# Nanobody substitutions against a Pleurocapsales WGR domain

The binder covers an exposed strand of the target, a WGR domain from Pleurocapsales, and a nearby hydrophobic loop. The strand offers backbone hydrogen bonds and a mix of charged, polar and nonpolar side chains.

Target sequence: MTTYNLHLWKSASWKKETRYYNCQLQQNLFGDWIIVRSWGAQSSKRGRTMEQVCDSYTSACSAFQGVAKRRIAREYQLVTKQEY

Starting nanobody (VHH): QVQLQESGGGLVQAGGSLRLSCAASGSTDSIDAMGWYRQAPGKEREQVAGINRDGKTAYADSVKGRFTISRDNDTVYLQMNSLKPEDTAVYYCAAIVKISASGGLREYYWGQGTQVTVSS

Here is the predicted structure of the unmutated complex.
């Protein structure tokens, strides 16, 4: 049985012009910490989704922060941010 | 490149059963895992079941004991028993493809979705 620590999960969404970018820090059904990133054109139903399995929660947090820093550096505008 | 074709959705009474199928084609040798996700109106897409290349399965707590995922070559199935109105959603098949040889980086490929509606 997988124990979810929902209070540790994070998500953020950004937009720039016609594009969107989402990032979620969560646990998969096997309990692994993962970073799931999705991006594409806001007008399109075709986007890309990728996951990175992380060795630990700390590693996942570092990866999440790196995504956020890169979005800010690329002038994306934060739309939503949730840290439980 | 992986393409997914789902089938088997429909309308069923509460307590009934449905069997979903998802056939993968294209570069299927690169598939590391397959799974089923669902999305109800106004809610986020959630994973309900997954199956790895080695045959290990996992389920969301909300469907354990009622749903069974299985795989035959490049086709994955979801047997859904004891269906409840809460199971109403569009169900999506996913194939997860390993991108890097050493990293944990994997890309998701999605099917078009199949509607499951459970009436009370």
């Amino acid at each position: 049985m997988t124990t979810y620590n929902l209070h540790l999960w994070k998500s953020a969404s950004w937009k720039k012009e016609t594009r969107y970018y989402n990032c979620q820090l969560q646990q998969n059904l096997f309990g692994d910490w993962i970073i799931v990133r999705s991006w594409g054109a806001q007008s399109s139903k075709r986007g890309r989704t990728m996951e990175q399995v992380c060795d630990s929660y700390t590693s996942a947090c570092s990866a999440f922060q790196g995504v956020a820093k890169r979005r800010i550096a690329r002038e994306y505008q934060l739309v939503t941010k949730q840290e439980y | 490149q992986v393409q997914l074709q789902e089938s088997g959705g429909g309308l069923v009474q509460a307590g009934g059963s449905l069997r979903l199928s998802c056939a993968a084609s294209g570069s299927t040798d690169s598939i590391d895992a397959m799974g089923w996700y669902r999305q109800a109106p106004g809610k986020e897409r959630e994973q309900v079941a997954g199956i790895n290349r080695d045959g290990k399965t996992a389920y969301a707590d909300s469907v354990k004991g009622r749903f069974t995922i299985s795989r035959d070559n490049d086709t994955v199935y979801l047997q859904m028993n004891s269906l409840k109105p809460e199971d109403t959603a569009v169900y999506y098949c996913a194939a997860i493809v390993k991108i890097s040889a050493s990293g944990g980086l994997r890309e998701y490929y999605w099917g078009q979705g199949t509607q499951v509606t459970v009436s009370s």

Numbering is sequential along each chain and follows no antibody scheme. The binder's CDR3 runs along the strand, with G104, R106 and Y108 pairing backbone to backbone with target V53, E51 and T49, respectively. Binder R106 and E107 form salt bridges with target E51 and R48, while binder I99 and L105 rest on target M50. At the loop, framework Q47 and CDR2 residues N52, K56 and A58 cover target L29 and F30.

Every structure and binding outcome here comes from computation, not experiment. Each step modifies the parent, the best design so far.

## Step 1: N52L

N52L is predicted to bind better and becomes the parent. Both side chains touch target F30, but leucine probably suits the aromatic ring better than a polar amide does. Binder G103 also gains a backbone hydrogen bond to target Q52.

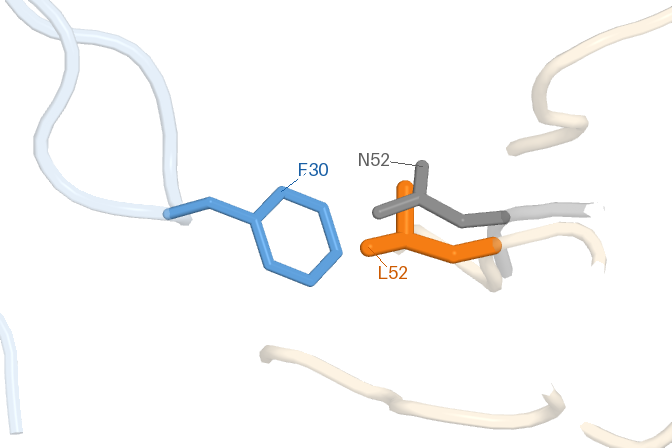
N52L beside target F30, with the old side chain gray, the new one orange and target residues blue. Only one of the repeated predictions is pictured each time, with dashes for its possible hydrogen bonds; a bond that most other predictions lack is treated as absent in the text.

## Step 2: A58D/L105M

A58D/L105M is computed to be strongly unfavorable. M105 adds target Q52 to its contact with target M50, but D58 and binder K56 both lose target F30. A carboxylate beside the hydrophobic loop is a plausible cause, though neither substitution is tested alone.

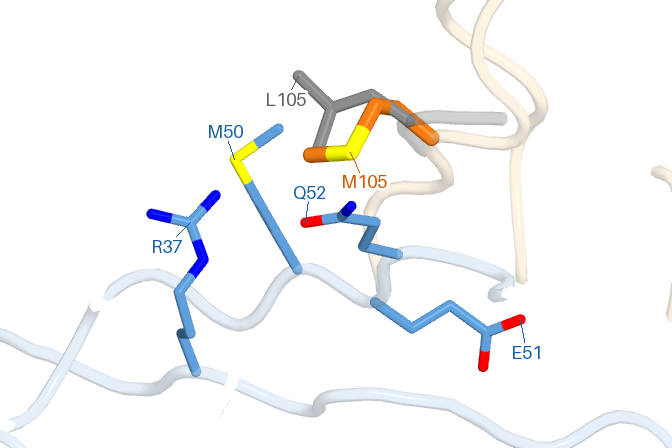
L105M with target R37, M50, E51 and Q52.

## Step 3: G103I/R106I

G103I/R106I is predicted to bind far worse. The variant cannot be placed reliably, so its contacts are unknown. Isoleucine cannot reproduce the salt bridge from R106 to target E51, but that need not be the explanation.

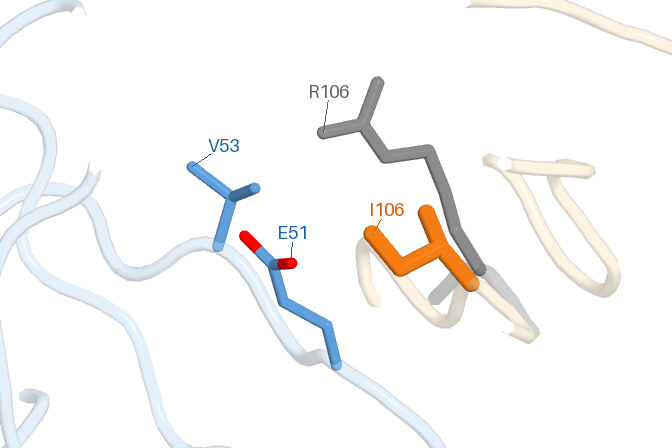
R106I beside target E51 and V53.

## Step 4: G50I/L52Y/Y59K

Together, G50I/L52Y/Y59K is predicted to diminish binding. I50 and Y52 both lie against target F30, while position 59 still only grazes target L29. Extra bulk around the ring may shift the binder, which would fit the loss of G103's hydrogen bond to target Q52 and R106's packing against target E51.

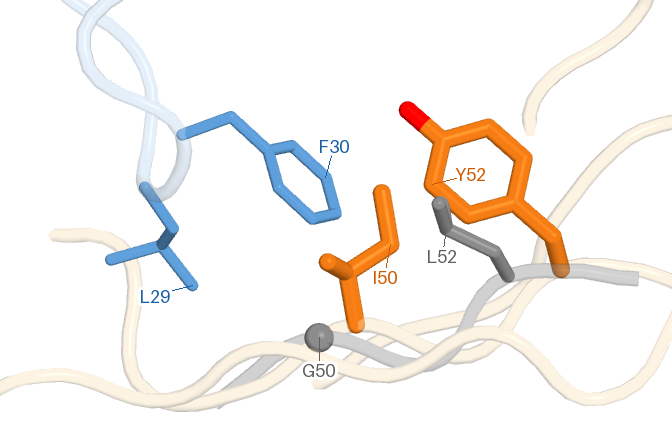
G50I and L52Y with target L29 and F30.

## Step 5: G104R

G104R leaves predicted binding about the same, so the parent stays. Arginine keeps the backbone pairing with target V53 and adds a salt bridge to target D55. Losses nearby may offset this, as binder G103 lets go of target Q52 and binder L105 leaves target M50.

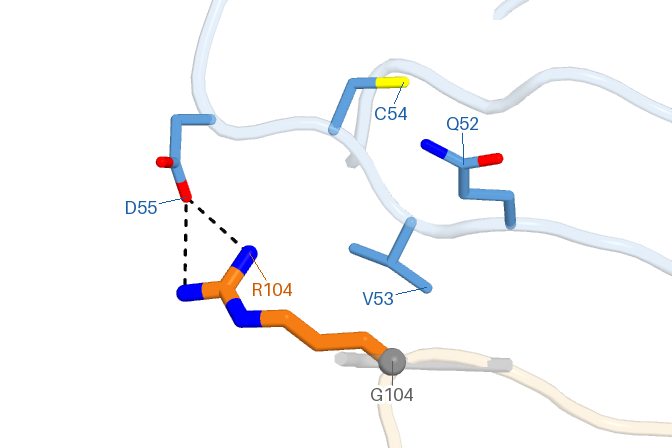
G104R alongside target Q52, V53, C54 and D55.

## Step 6: L52F

With L52F, the design is predicted to bind much worse. Phenylalanine still contacts target F30, and binder R106 stops packing against target E51. The contacts hardly explain so large a drop, but this step and step 4 suggest that an aromatic ring fits position 52 poorly.

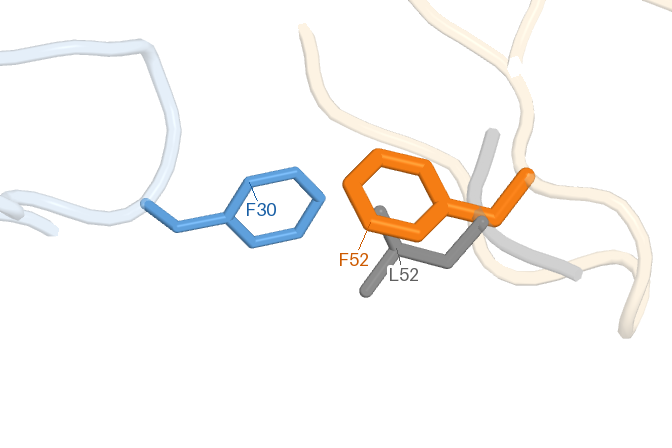
L52F next to target F30.

## Step 7: G104R/Y108I

G104R/Y108I is predicted to boost binding, and both substitutions carry forward. R104 again bridges to target D55 and adds a hydrogen bond to the backbone of target V53. I108 gives up tyrosine's hydrogen bond to target E51 but keeps its backbone pairing and its packing against target T49 and E51. Since G104R alone is neutral, Y108I appears to help, at least alongside R104, perhaps because β-branched residues suit strands.

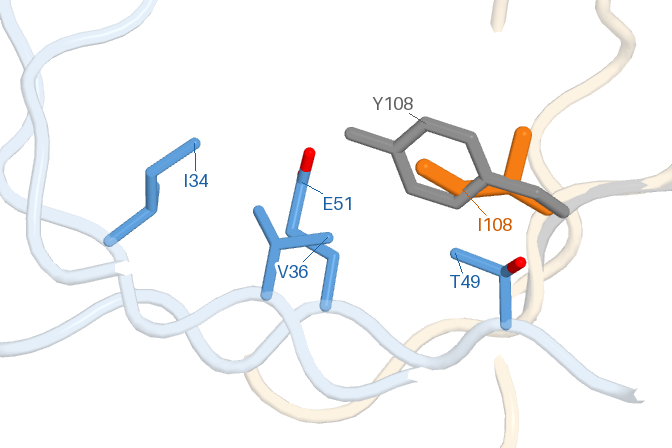
Y108I among target I34, V36, T49 and E51.

## Step 8: G50D/I108N

G50D/I108N is predicted to diminish binding sharply. D50 presses a charge against target L29 and F30, which glycine only skirts. N108 keeps the backbone pairing but loses target E51, and binder W110 stops packing against target T49. Both substitutions may pay for removing polar groups from water.

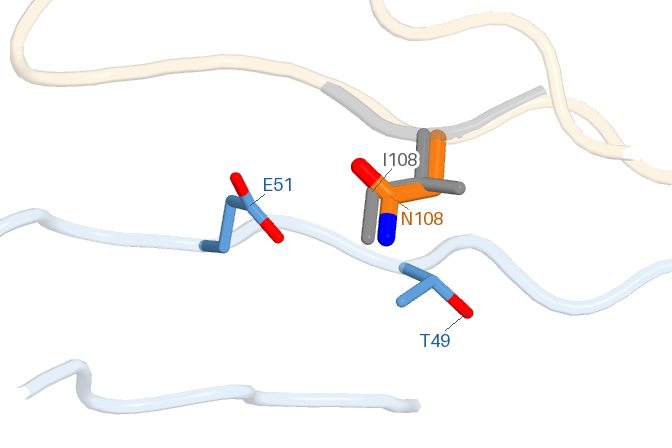
I108N with target T49 and E51.

## Step 9: L52D/R106K

The L52D/R106K variant is predicted to bind worse. D52 makes no lasting contact, and binder K56 also leaves target F30. K106 retains the backbone bond to target E51 but, despite its charge, loses the salt bridge. Either site could account for the decline.

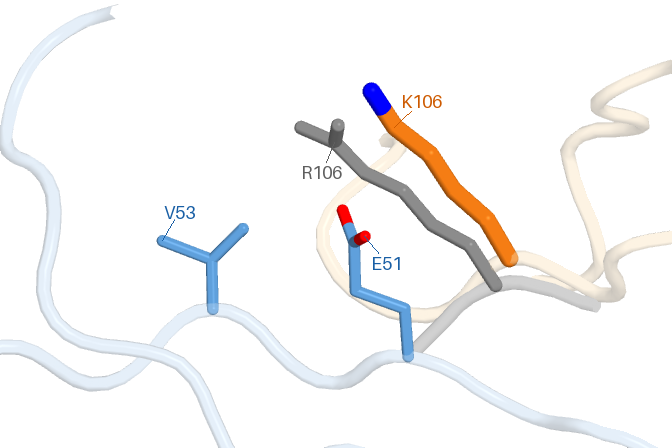
R106K near target E51 and V53.

## Step 10: L52V/R106L/E107D

Combining L52V/R106L/E107D is computed to be highly unfavorable. No dependable binding geometry emerges, so contacts cannot explain the result. Chemically, the substitutions shorten the side chains that meet target F30 and R48 in the parent and remove the charge facing target E51.

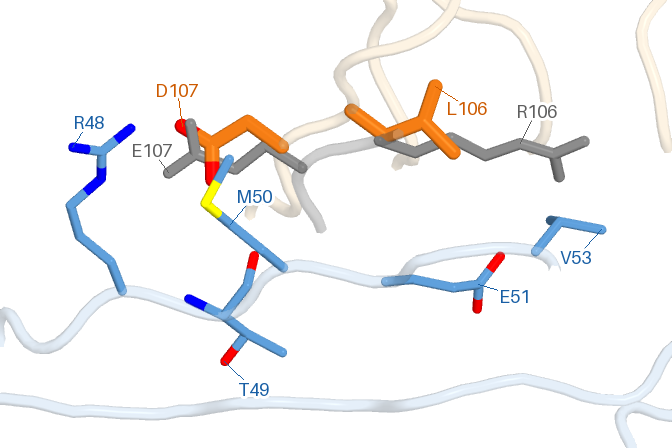
R106L and E107D laid onto the parent's pose, beside target R48, T49, M50, E51 and V53.

## Step 11: R53S/R106Y

R53S/R106Y is computed to be unfavorable. Y106 keeps the backbone pairing and trades the salt bridge with target E51 for packing against target V53. Binder position 53 makes no steady contact before or after, so any effect there is probably indirect. The two contributions cannot be separated.

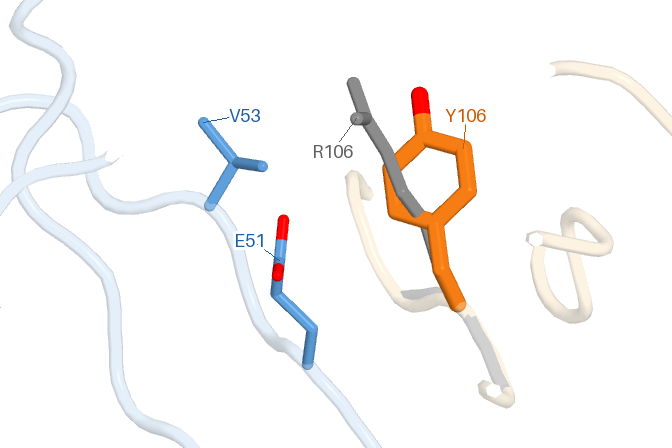
R106Y with target E51 and V53.

## Step 12: A58G/G103I/R106Y

A58G/G103I/R106Y is predicted to bind better and becomes the parent. G58 largely withdraws from target L29 and F30, I103 gains a backbone hydrogen bond to target Q52, and Y106 again exchanges its salt bridge for contact with target V53. Binder E107 replaces I99 against target M50. G103I and R106Y each appear earlier in unfavorable combinations, so context seems to matter and no single substitution earns the credit.

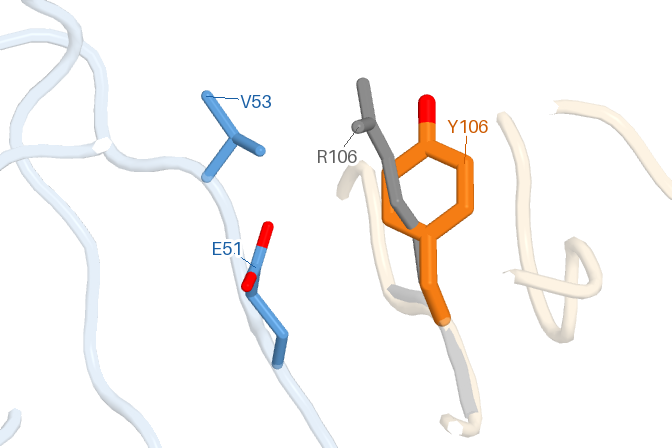
R106Y alongside target E51 and V53.

## Step 13: L105Y

L105Y is predicted to diminish binding. Tyrosine preserves the packing against target M50 and Q52 and adds a hydrogen bond to target R37. However, binder I103 loses its bond to target Q52 and binder E107 leaves target M50, suggesting that the larger ring unsettles its neighbors.

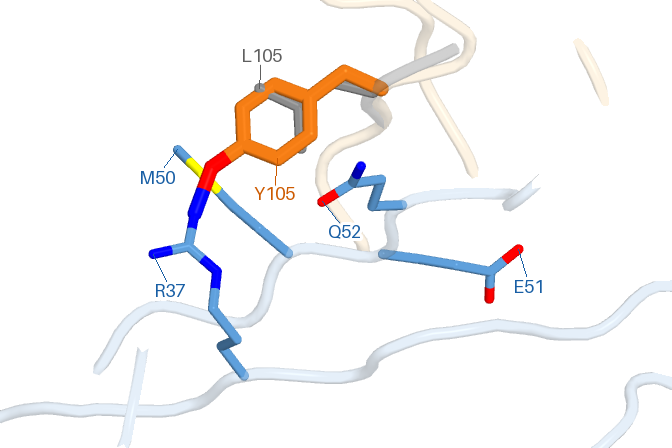
L105Y among target R37, M50, E51 and Q52.

## Step 14: R104I

On its own, R104I is computed to be strongly unfavorable. Isoleucine still pairs with and packs against target V53, but the salt bridge to target D55 disappears. The binder also loses I103's hydrogen bond and packing by E107 and W110. In this parent, arginine probably anchors the end of the paired segment.

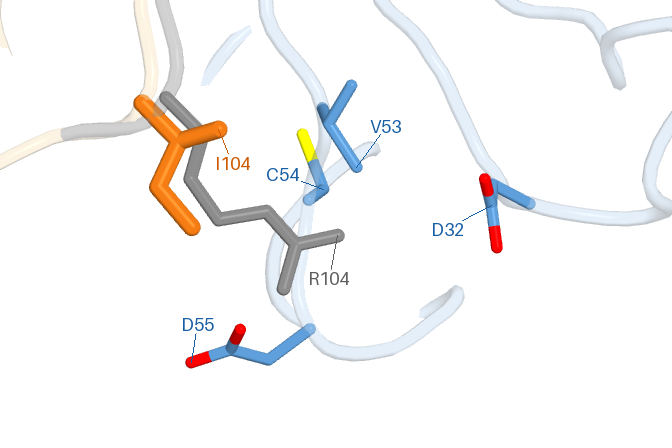
R104I with target D32, V53, C54 and D55.

## Step 15: L52S/Y59F/E107I

The design carrying L52S/Y59F/E107I is predicted to bind worse. S52 loses target F30, and F59 remains at the fringe of target L29. I107 touches target R48 without a salt bridge and gives up target M50. Lost hydrophobic cover and lost charge pairing may both contribute.

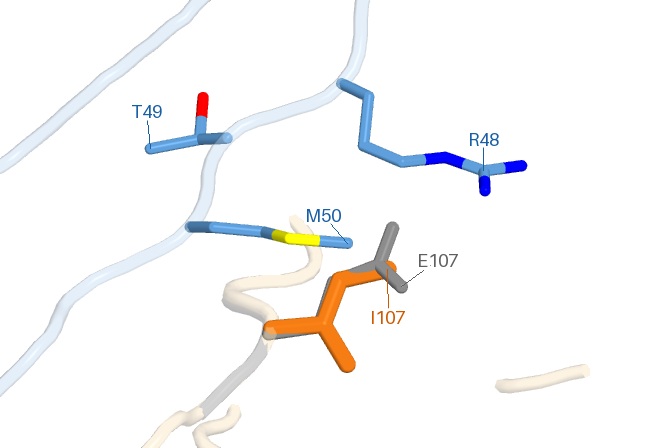
E107I beside target R48, T49 and M50.

## Step 16: I103K/L105I/E107L

I103K/L105I/E107L is computed to be unfavorable. K103 loses the backbone hydrogen bond to target Q52, and L107 keeps target M50 but cannot bridge to target R48. I105 retains leucine's partners, making the lost polar contacts the likelier cause.

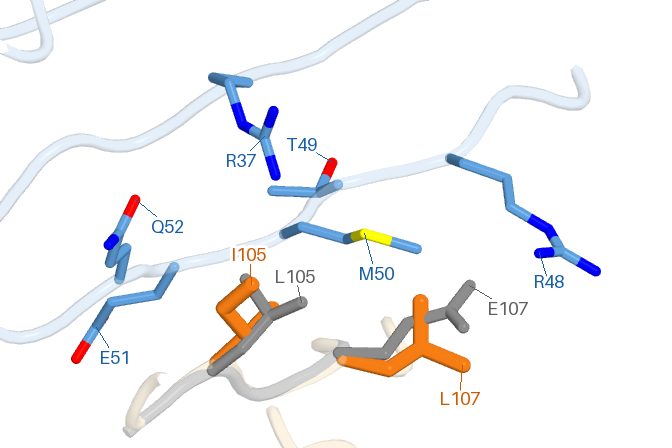
L105I and E107L with target R37 and R48 through Q52.

## Step 17: K56M/I103H/R104D

K56M/I103H/R104D is predicted to diminish binding greatly. M56 stays against target F30, while H103 loses the bond to target Q52. D104 keeps only its backbone pairing with target V53. It also puts a negative charge where arginine meets target D55, probably turning attraction into repulsion.

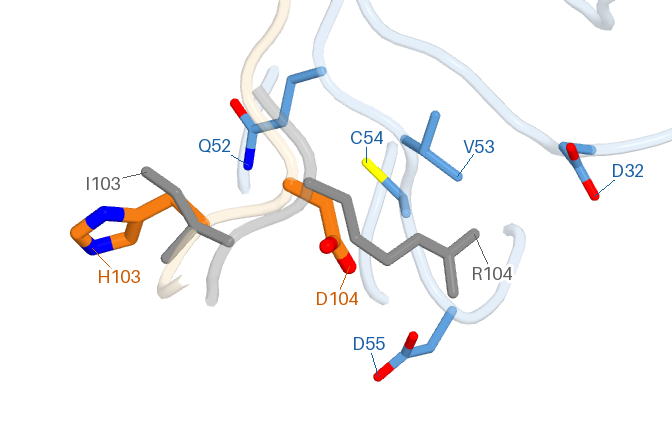
R104D and I103H near target D32, Q52, V53, C54 and D55.

## Step 18: R104H/L105I

With R104H/L105I, the nanobody is predicted to bind far worse. Its placement is too uncertain to assign contacts. Histidine is shorter than arginine and mostly uncharged, so weaker pairing with target D55 would fit steps 14 and 17, though L105I may contribute.

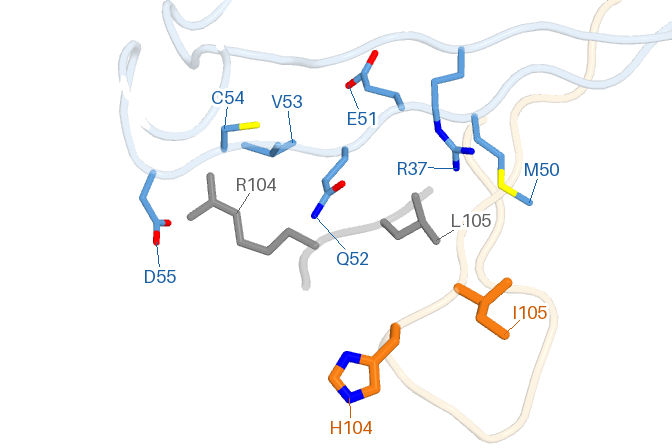
R104H and L105I laid onto the parent's pose, with target R37 and M50 through D55.

## The resulting design

The best design comes from step 12 and carries N52L/A58G/G103I/G104R/R106Y/Y108I. It is predicted to bind far better than the start, with a confidently modelled interface.

Final sequence: QVQLQESGGGLVQAGGSLRLSCAASGSTDSIDAMGWYRQAPGKEREQVAGILRDGKTGYADSVKGRFTISRDNDTVYLQMNSLKPEDTAVYYCAAIVKISASIRLYEIYWGQGTQVTVSS

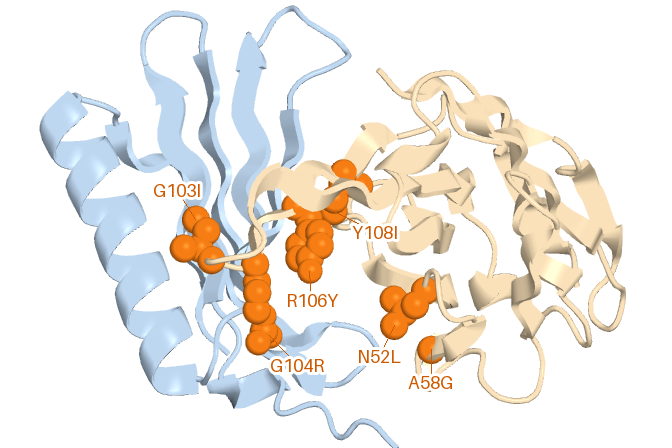
The whole final complex, with the target pale blue, the binder pale orange and side chains that differ from the start as orange spheres.

## What this target wants from a binder

The predictions favor a CDR3 that pairs with the target strand, with the backbones of binder positions 104, 106 and 108 bonded to target V53, E51 and T49. Complementary charges flank this segment: binder R104 meets target D55, and binder E107 meets target R48. Arginine is neutral when first added alone, yet every later variant replacing it is predicted to bind far worse. The support for E107 comes only from combined substitutions.

Along the strand, the predictions favor leucine over tyrosine at 105, against target M50 and Q52, and isoleucine at 108, against target T49. Binder I103 and Y106 are supported only as a set with G58.

At the loop, the preferred partner for target F30 is a medium-sized aliphatic side chain, binder L52, with K56 alongside. The framework completes the modelled interface through hydrogen bonds from E44 to target Q24, Q47 to the backbone of target Q27 and L29, W110 to target T49, and G111 to target R46.

The predictions argue against aromatic rings at binder position 52 and against removing the charges at 104 and 107. Acidic residues at 50, 52 or 58, facing the hydrophobic loop, appear only in unfavorable combinations. An added hydrogen bond or salt bridge does not ensure better predicted binding when neighboring contacts are lost.